# A helical minibinder against an endonuclease/exonuclease/phosphatase domain protein

A tryptophan on a strand of the target offers its broad indole ring to the binder's first helix, with a methionine and a leucine extending the nonpolar surface beside it. The target is an endonuclease/exonuclease/phosphatase domain-containing protein from Alphaproteobacteria, and the binder is a helical miniprotein of 90 residues. All structures and outcomes here are computed rather than measured, so experiments could tell a different story.

Target sequence: MTLKTAPWLVSGLLSLVITGGAAAQEAAPRLTVMTYNVENFFDAEDDPRTPNGSSNEVINTPAWVSAKAANVARVIQRFDFGRGPDVLVLTEVESQASLEAIKGALNNAGAAYVTAVLLDADPNRPAPKPDQRGIKVALLSKLPLANGFTPKSFPVDLTKASDCKSRDGSAGTTRDLLQVDLALQDGKTLTLFGGHLPSGGNPRVCREIAAQTIAALAAKLPQSHVILAAGDFNFNCAPEERKGLAAAFTGWVLPAQLDNVCRGNGSQFYGREKTWSYLDVITQKASGASQDWAIDPKTFRTVLTDTEQLQWDDRDQVMRPKAFRFNAETGEGSGTSDHWPIAIDLVRGGK

Starting binder: DKEKIKKMLRKLIDRLLNDDEVNVNITVTQFTAAAMFLDAEELKEVVSPEILDKTWEKAKKLAEKQGEKVPPQELENFKKLLDLIKEAVK

The predicted pose of the binder on its target:
């Protein structure tokens, strides 16, 4: 099934997916980085720490979990000529079981994901702050953890920002950040900060403080680390939102599609305003290590690999993300997520 | 489902050709995504070299009108895609 789309493109010199040229593997290694908000991926277990009846926690059947994992994994695995990304930051994953369902579906399809880290994985912070629904940030990677590294989570302190609404009703907090250090093939360390920043229901300053917290954490790391941040940062395409994102990441490389005019197709469509946004972000801290490994902005793309990502919206006359739906009578799932993934290449040699 | 993809592609072409207010960068990106799911025989059911030529001329006109919102690389990539499709469906 995976080799049947666009066979007429195989013979062309120009691939619309311009990553991973088939002929020059060993001279200039290239890694792919993806982030994907997978839309409310709850497991089949009720989490007693998350309020039932708040409408934010959903108990799904094992069949629901399996069907969603299969559809999401198919999108991921088909990326980059069926190779899948090397590093994947996921948002809206509820549990290790949900994460393992995605990893299992990918590896059963021939992938080699060896690192699976949920926000909960920090041994010094076993109860990090998810959102009120219990969904968390996670990371999957074909790269192993850096030698001796254990995953870390970090709070975001919003106590100095008025009107920041926590999804759990507590003032001064939001969803915790994830740090994962991975071993690059040349012996350098790749640090990923994963985040699911305060949604558009919050004042922009709340997202700005969360983004600034990532930058401040990154500033404490050795100059030898290759440092990325990725996830659903919830900055929409409004000029002040993009300006705030760029200001929080001063000295970081943002692809042109993520700048203050949000060029490109976006990762998410907001039907009420009929607007596209890149709510999802991948960015790199400029440093000495970025001369050795750098994102290539020309490779930035929205990831569209499976027809179950696509829904025609007759009202707005647009092709948009197809949210997951489960049919309990047939046991079948349609759609994938209300977001599309984004991806970029990380290229050895800085350029 | 290939029939849904063909229908989506027809609607994207119609929007591009007939709606002067469409965002060209978004529409050409969505055209590209839909076309990538079809083989040459399926594409022949939706497009012709003549339709592809009209599609290009309209995209070029809209891109001029929309200026800096349209990255030049994305318009170049769209032209190359249309040329590949034209060869495939000829």
């Amino acid at each position: 099934m995976t080799l049947k789309t666009a066979p007429w493109l195989v013979s062309g010199l120009l691939s619309l997916v311009i990553t991973g040229g088939a002929a020059a593997q060993e001279a200039a290694p290239r890694l792919t980085v993806m982030t994907y908000n997978v839309e409310n991926f709850f497991d089949a277990e009720d989490d007693p720490r998350t309020p039932n009846g708040s409408s934010n926690e959903v108990i799904n059947t094992p069949a629901w979990v399996s069907a969603k994992a299969a559809n999401v994994a198919r999108v991921i695995q088909r990326f980059d000529f069926g190779r899948g990304p090397d590093v994947l930051v996921l948002t809206e994953v509820e549990s290790q079981a949900s994460l393992e369902a995605i990893k299992g579906a990918l590896n059963n399809a021939g992938a080699a994901y060896v690192t699976a880290v949920l926000l909960d994985a920090d041994p010094n912070r076993p109860a990090p702050k998810p959102d009120q629904r219990g969904i968390k940030v996670a990371l999957l990677s074909k790269l192993p953890l850096a030698n001796g590294f254990t995953p870390k989570s970090f709070p975001v302190d919003l106590t100095k920002a008025s009107d920041c609404k926590s999804r759990d009703g507590s003032a001064g907090t939001t969803r915790d950040l994830l740090q994962v250090d991975l071993a690059l093939q040349d012996g350098k360390t790749l640090t990923l900060f994963g985040g699911h920043l305060p949604s558009g229901g919050n004042p922009r300053v709340c997202r700005e403080i969360a983004a600034q917290t990532i930058a401040a954490l990154a500033a404490k790391l050795p100059q030898s680390h290759v440092i990325l941040a990725a996830g659903d940062f919830n900055f929409n395409c409004a000029p002040e939102e993009r300006k705030g994102l760029a200001a929080a990441f001063t000295g970081w490389v943002l692809p042109a599609q993520l700048d203050n005019v949000c060029r490109g197709n976006g990762s998410q469509f907001y039907g009420r305003e009929k607007t596209w946004s890149y709510l999802d972000v991948i960015t790199q801290k400029a440093s000495g290590a970025s001369q050795d490994w750098a994102i290539d902005p020309k490779t930035f793309r929205t990831v569209l690999t499976d027809t179950e990502q696509l829904q025609w919206d007759d009202r707005d006359q647009v092709m948009r993300p197809k949210a997951f739906r489960f049919n309990a009578e047939t046991g079948e799932g349609s759609g994938t997520s209300d977001h599309w993934p984004i991806a970029i290449d990380l290229v050895r040699g800085g350029k | 489902d290939k029939e849904k993809i063909k229908k989506m592609l027809r609607k994207l072409i119609d929007r591009l050709l007939n709606d002067d207010e469409v965002n060209v960068n978004i529409t050409v990106t969505q055209f590209t995504a839909a076309a990538m799911f079809l083989d040459a025989e399926e594409l022949k059911e939706v497009v012709s070299p003549e339709i592809l030529d009209k599609t290009w001329e309209k995209a070029k006109k809209l891109a001029e009108k929309q200026g800096e919102k349209v990255p030049p690389q994305e318009l170049e990539n769209f032209k190359k895609l249309l040329d590949l499709i034209k060869e495939a469906v000829k």

That tryptophan is Trp312, and its companions are Met319 and Leu310. In the starting complex, binder helix 2 runs across the latter pair, between the target's loop around Asn265 and its stretch from Leu304 to Thr307. Binder helices 3 and 5 meet Trp8, near the target's N terminus. Each trial makes one mutation in the reference, the leading design at that point, and is judged against it.

## Helix 2 beside the Gly264 loop

Trial 1 makes N25S in helix 2, and predicted affinity rises sharply. The binder's Asn25 only grazes target Arg263 and Gly264, whereas Ser25 settles against Gly264. Glycine leaves the loop's backbone exposed, so a shorter side chain plausibly allows a closer approach.

The whole binder also resettles. Its Lys4 gains a salt bridge to target Asp314 and its Ala33 meets target Leu310 and Met319, while its Ile5 leaves target Thr307 and its Met8 leaves target Leu310 and Gln311. The benefit may owe as much to this new seating as to the serine's own contact. N25S is carried forward in the new reference.

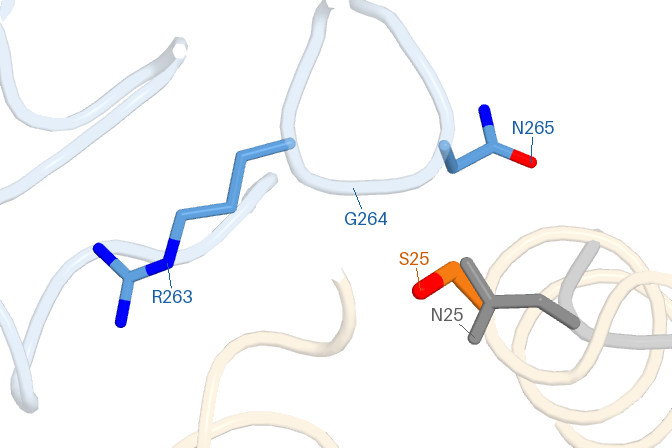
N25S beside target Arg263, Gly264 and Asn265, with the old side chain in gray, the new one in orange and target residues in blue. The close-ups each come from a single predicted structure, whose polar contacts are dashed; the text goes by what most predictions agree on, which may be fewer bonds.

## Helix 5 and the loop leading into it

Trial 2 puts K80N into helix 5, and the variant is far inferior by the score. Binder Lys80 lies against Val17 in the target's N-terminal helix, presumably using the hydrocarbon part of its long side chain. Asparagine is shorter and finds no lasting partner. The binder moves, picking up contacts with target Trp8 but losing the salt bridge to target Asp314. Lys80 stays.

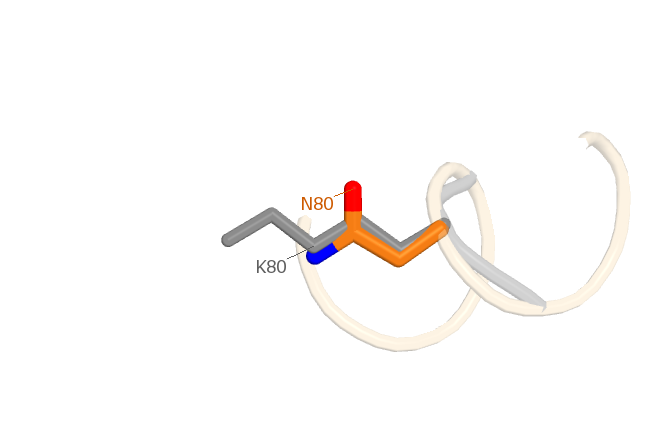
K80N, with the old binder superimposed on the new pose and no target residue near enough to draw.

With P71D in trial 3, the design is much less likely to bind, by the model. Pro71, in the binder loop before helix 5, rests on target Arg263 and Gly264. Aspartate keeps the arginine contact and adds a hydrogen bond to target Gln257, but gives up Gly264, and binder Lys4 and Ala33 lose the partners they gained in trial 1. Proline's ring restricts the backbone and may hold this loop in a shape that an added hydrogen bond cannot make up for.

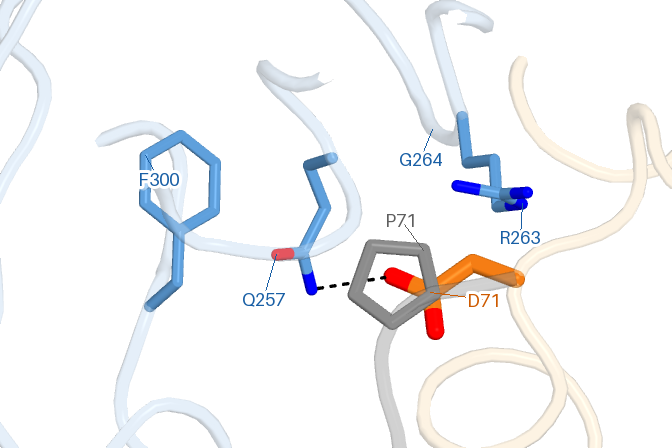
P71D among target Gln257, Arg263, Gly264 and Phe300.

## Helix 2 over Leu310 and Met319

In trial 4 the mutation is M36S, and predicted affinity falls. Binder Met36 stretches along the target from Leu304 through Thr307 and also reaches Leu310. Serine holds none of these contacts, and the binder slips, drawing its Ser25 off target Gly264. A small hydroxyl side chain seems to lack both the reach and the nonpolar surface for this patch.

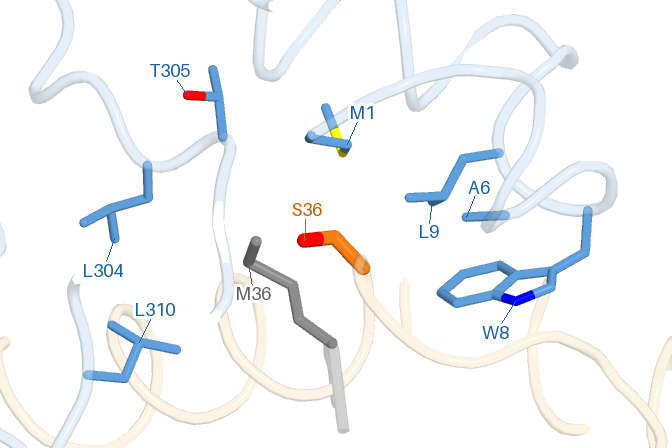
M36S with nearby target residues, including Trp8, Leu9, Leu304, Thr305 and Leu310.

Trial 5, A33I, brings a steep fall in predicted affinity. The methyl group of binder Ala33 sits against target Leu310 and Met319. Isoleucine touches both and adds target Leu304, which looks attractive locally. But the binder is displaced, breaking the salt bridge to target Asp314 and separating its Ser25 from target Gly264 and its Met36 from target Asp306. The likely reading is that the extra bulk props helix 2 out of position.

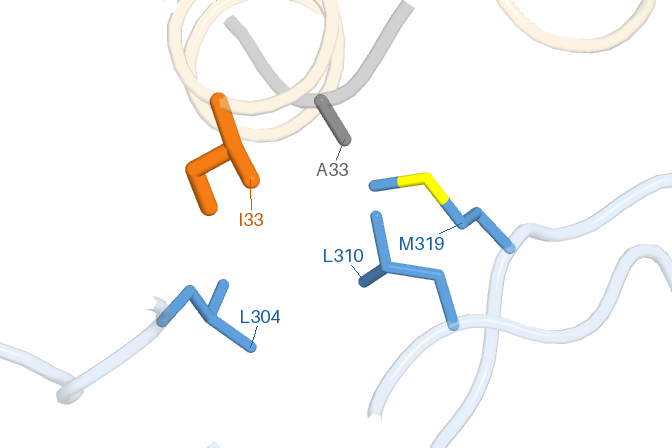
A33I against target Leu304, Leu310 and Met319.

Trial 6 tries M36L, which is inferior to the reference by the score. Leucine keeps target Leu310 and finds target Leu14, but lets go of the Leu304 to Thr307 stretch that methionine covers. The binder stays in place overall, although its Ile26 loses target Asn265. Taken with the serine result, this suggests that hydrophobicity alone is insufficient and that methionine's long, flexible, unbranched chain matters.

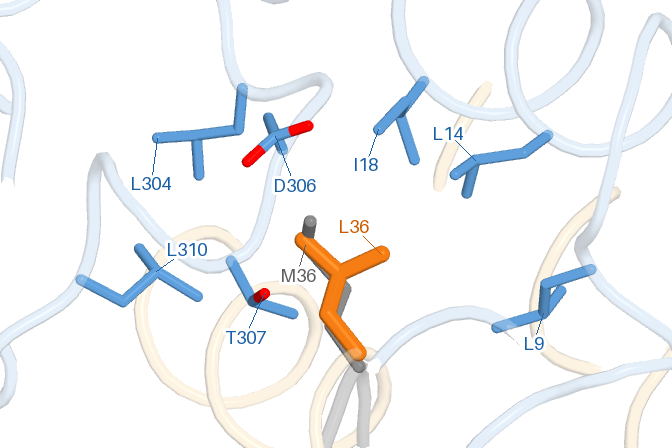
M36L with target residues including Leu14, Leu304, Asp306, Thr307 and Leu310.

A33F, in trial 7, leaves the design less likely to bind, by the model. Compared with alanine, the ring keeps target Met319, loses Leu310 and reaches Asn265, Leu304 and Trp340. The binder moves and, as with isoleucine, forfeits contacts with target Asp314, Gly264 and Asp306. Phenylalanine costs less than isoleucine despite being larger, so shape probably counts as well as volume. The reference keeps Ala33.

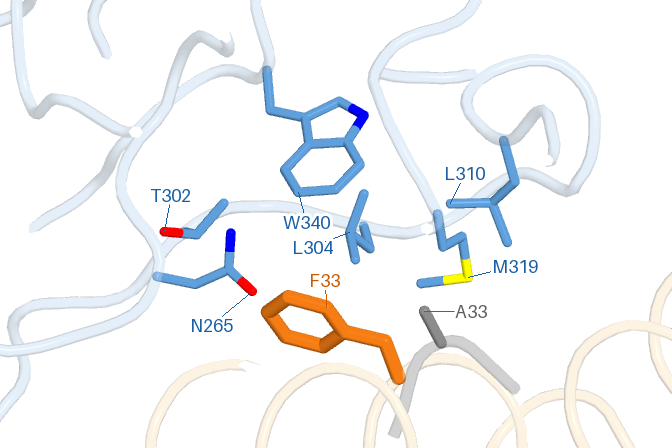
A33F surrounded by target Asn265, Thr302, Leu304, Leu310, Met319 and Trp340.

## The target's N-terminal segment

Trial 8 reverses a charge in helix 1 with K2E, and predicted affinity falls. Binder Lys2 has no regular partner on the target, while Glu2 forms a salt bridge with the target's own Lys4. Binder Asp39 pairs with that lysine too, and contacts with target Trp8 return. Meanwhile binder Gln73 and Glu74 come away from target Arg301, and Glu74 loses its hydrogen bond to the backbone of target Thr302. The new ion pairs appear to be a poor exchange for that hold on the loop.

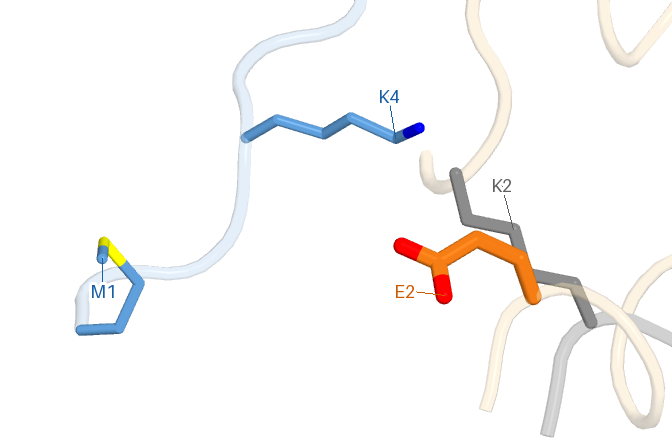
K2E near Met1 and Lys4 of the target.

The L84M variant of trial 9 is markedly inferior by the score. Leu84, on binder helix 5, leans on target Leu13, whereas methionine engages target Trp8 and Leu9. The binder changes position, losing the salt bridge to target Asp314 and the fit of its Ala33 against target Leu310 and Met319. Even a swap between similar hydrophobic residues can evidently carry its effects across the modelled interface.

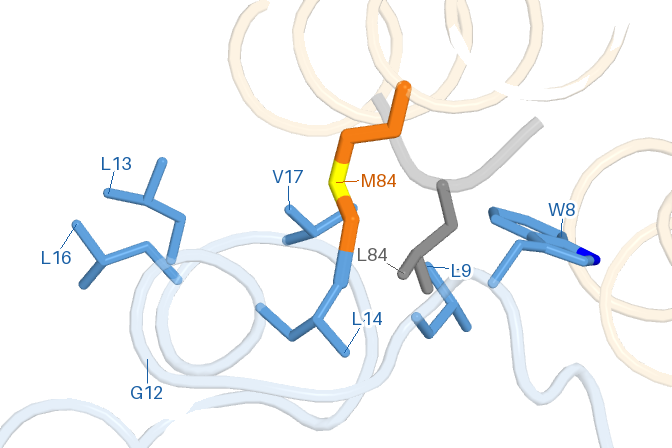
L84M alongside target residues including Trp8, Leu9, Leu13 and Val17.

## Polar positions on helices 2 and 1

Trial 10 introduces S25Y, and predicted affinity falls a long way. Tyrosine touches target Arg263 as well as the Gly264 that serine contacts, but the binder is reseated and its Lys4 and Ala33 lose their trial 1 partners. Both asparagine and tyrosine rank far below serine, which supports the inference that this position needs a small residue.

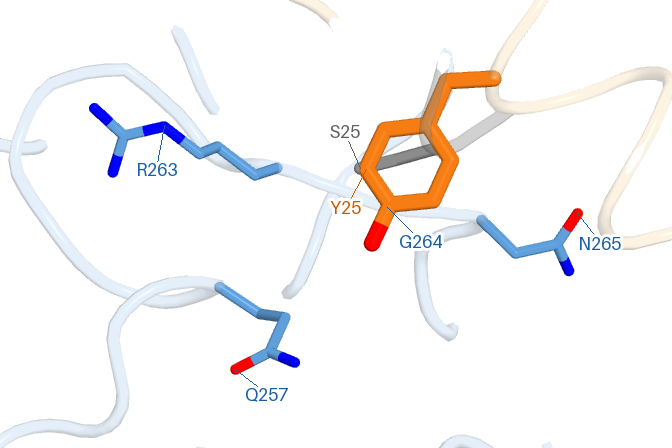
S25Y next to target Gln257, Arg263, Gly264 and Asn265.

In trial 11, K4R makes binding much less likely, by the model. The binder's Lys4 lies against target Asp314 and pairs with its charge. Arginine instead pairs with target Glu308 and hydrogen bonds to the backbone of target Thr307 and Leu310, close to the positive charge of target Lys322. In the altered pose, binder Ala33 leaves its hydrophobic partners and binder Met36 leaves target Leu304. The guanidinium group preserves the charge, but its reach and hydrogen bonding seem to favor a less suitable arrangement.

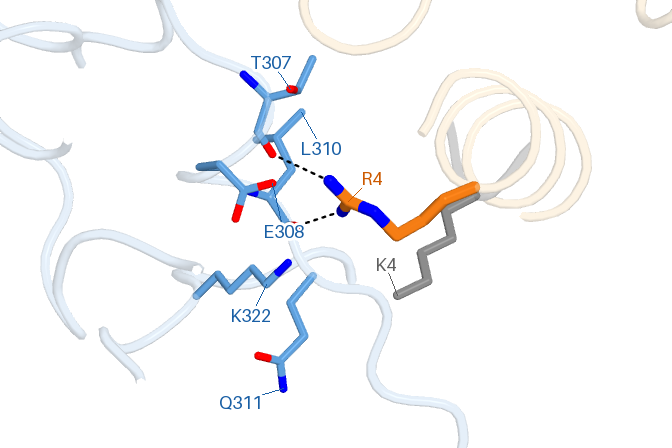
K4R with target Thr307, Glu308, Leu310, Gln311 and Lys322, the old binder overlaid on the new pose.

## Along helix 5

Trial 12 removes a charge with E74Q, and the result is far inferior by the score. Binder Glu74 lies against target Arg301 and hydrogen bonds to the backbone of target Thr302. Glutamine, though nearly the same shape, makes no persistent contact, and the neighboring binder Gln73 loses target Thr299 and Arg301. A carboxylate is a stronger hydrogen bond acceptor than an amide and complements a nearby arginine, which may account for the difference.

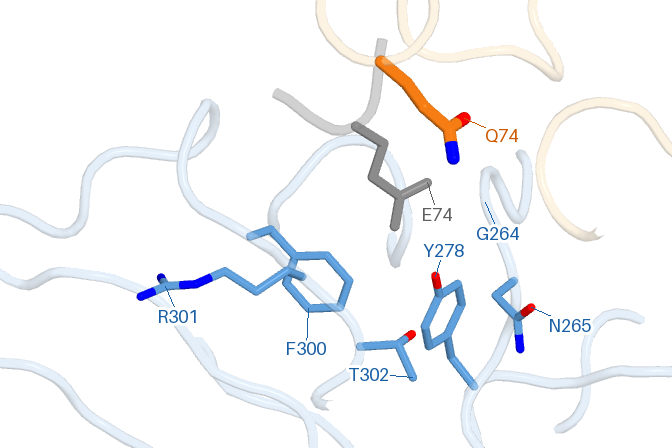
E74Q with target residues including Asn265, Phe300, Arg301 and Thr302.

With K80E in trial 13, predicted affinity falls heavily. Glutamate touches target Ile18 in place of lysine's Val17, and the binder moves so that its Ala33 loses target Leu310 and its Met36 loses target Leu304 and Asp306. Asparagine and glutamate both shorten the side chain and remove its positive charge. The contacts do not settle which matters more, though the valine partner points toward length.

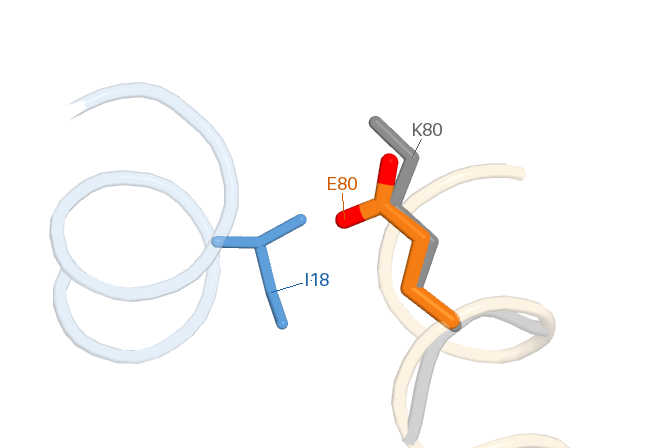
K80E beside target Ile18, with the old binder fitted onto the new pose.

Trial 14 makes L81K, giving a design that the model finds far less likely to bind. Binder Leu81 has a hydrophobic contact with target Leu13, and lysine keeps no stable hold on the target. The binder again drifts, at the expense of its Lys4 and Ala33 contacts. A charged tip is probably unwelcome against this leucine-rich segment. The reference still carries only N25S.

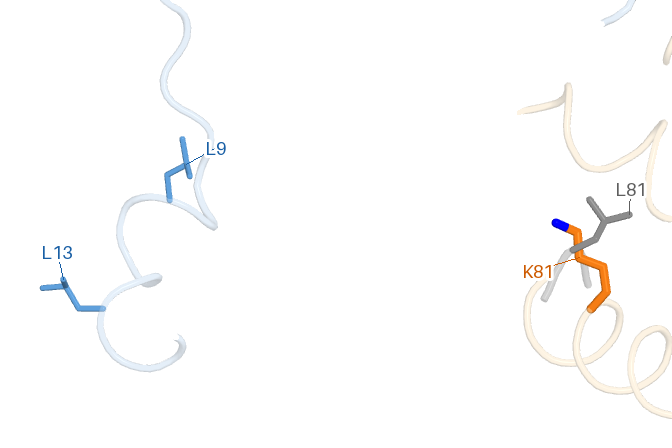
L81K near target Leu9 and Leu13.

## Helix 1 against Trp312

Trial 15 places M8F in helix 1, and predicted affinity rises. Binder Phe8 has the same target partners as Met8, namely Trp312 and Met319, and the overall pose holds. A rigid aromatic ring may fit the indole and the thioether better than a flexible chain does, although the contacts alone do not explain the gain. Elsewhere, binder Glu74 trades target Arg301 and Thr302 for a hydrogen bond to the backbone of target Asn265, a residue that binder Ile26 no longer touches. M8F is kept.

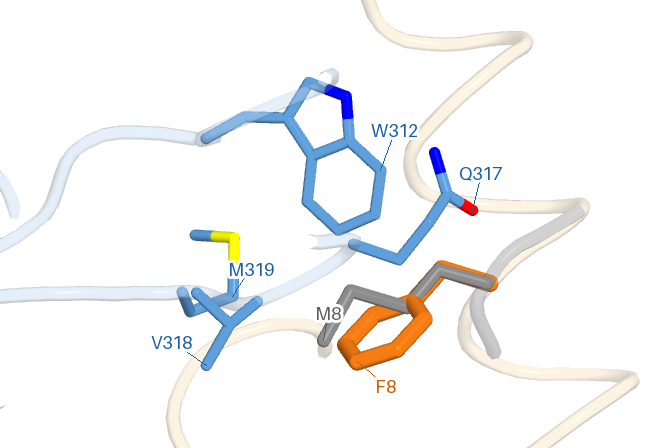
M8F facing target Trp312, Gln317, Val318 and Met319.

## The interface as a whole

The best design overall is N25S/M8F, which is far superior to the start by the score and has a confidently predicted interface.

Final binder: DKEKIKKFLRKLIDRLLNDDEVNVSITVTQFTAAAMFLDAEELKEVVSPEILDKTWEKAKKLAEKQGEKVPPQELENFKKLLDLIKEAVK

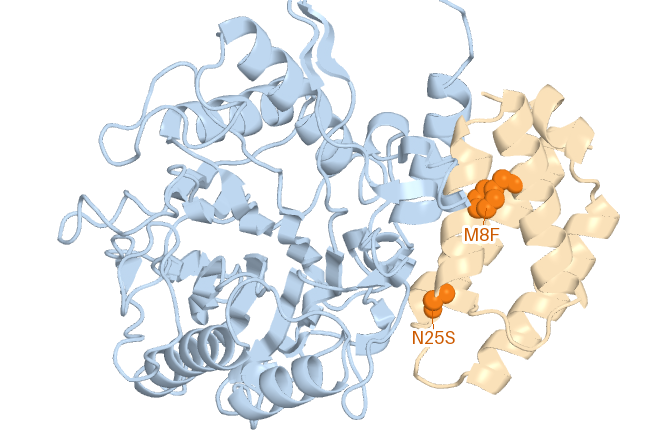
The final complex, with the target in pale blue, the binder in pale orange and the side chains changed by N25S/M8F as orange spheres.

The predictions favor a closely fitted hydrophobic center over target Leu310, Trp312 and Met319. On the binder, that means an aromatic ring at position 8, a small alanine at 33 and a long, flexible methionine at 36. Binder Phe37 and Gln30, the latter hydrogen bonded to the backbone of target Met319, complete this center, though neither is varied here.

Around it, the favored binder has a small Ser25 and a rigid Pro71 against the target's Gly264 loop, Lys4 paired with target Asp314, and a carboxylate at position 74. Facing the target's N-terminal helix, it keeps the long Lys80 and leucines at 81 and 84.

The predictions argue against bulk at binder positions 25 and 33, shorter side chains at 36 and 80, arginine at 4, glutamate at 2 and lysine at 81. They also give little reason to chase target Trp8 or extra polar bonds at the cost of existing contacts. Above all, they favor side chains that fit their own patch while leaving helices 1 and 2 seated on the target's strands.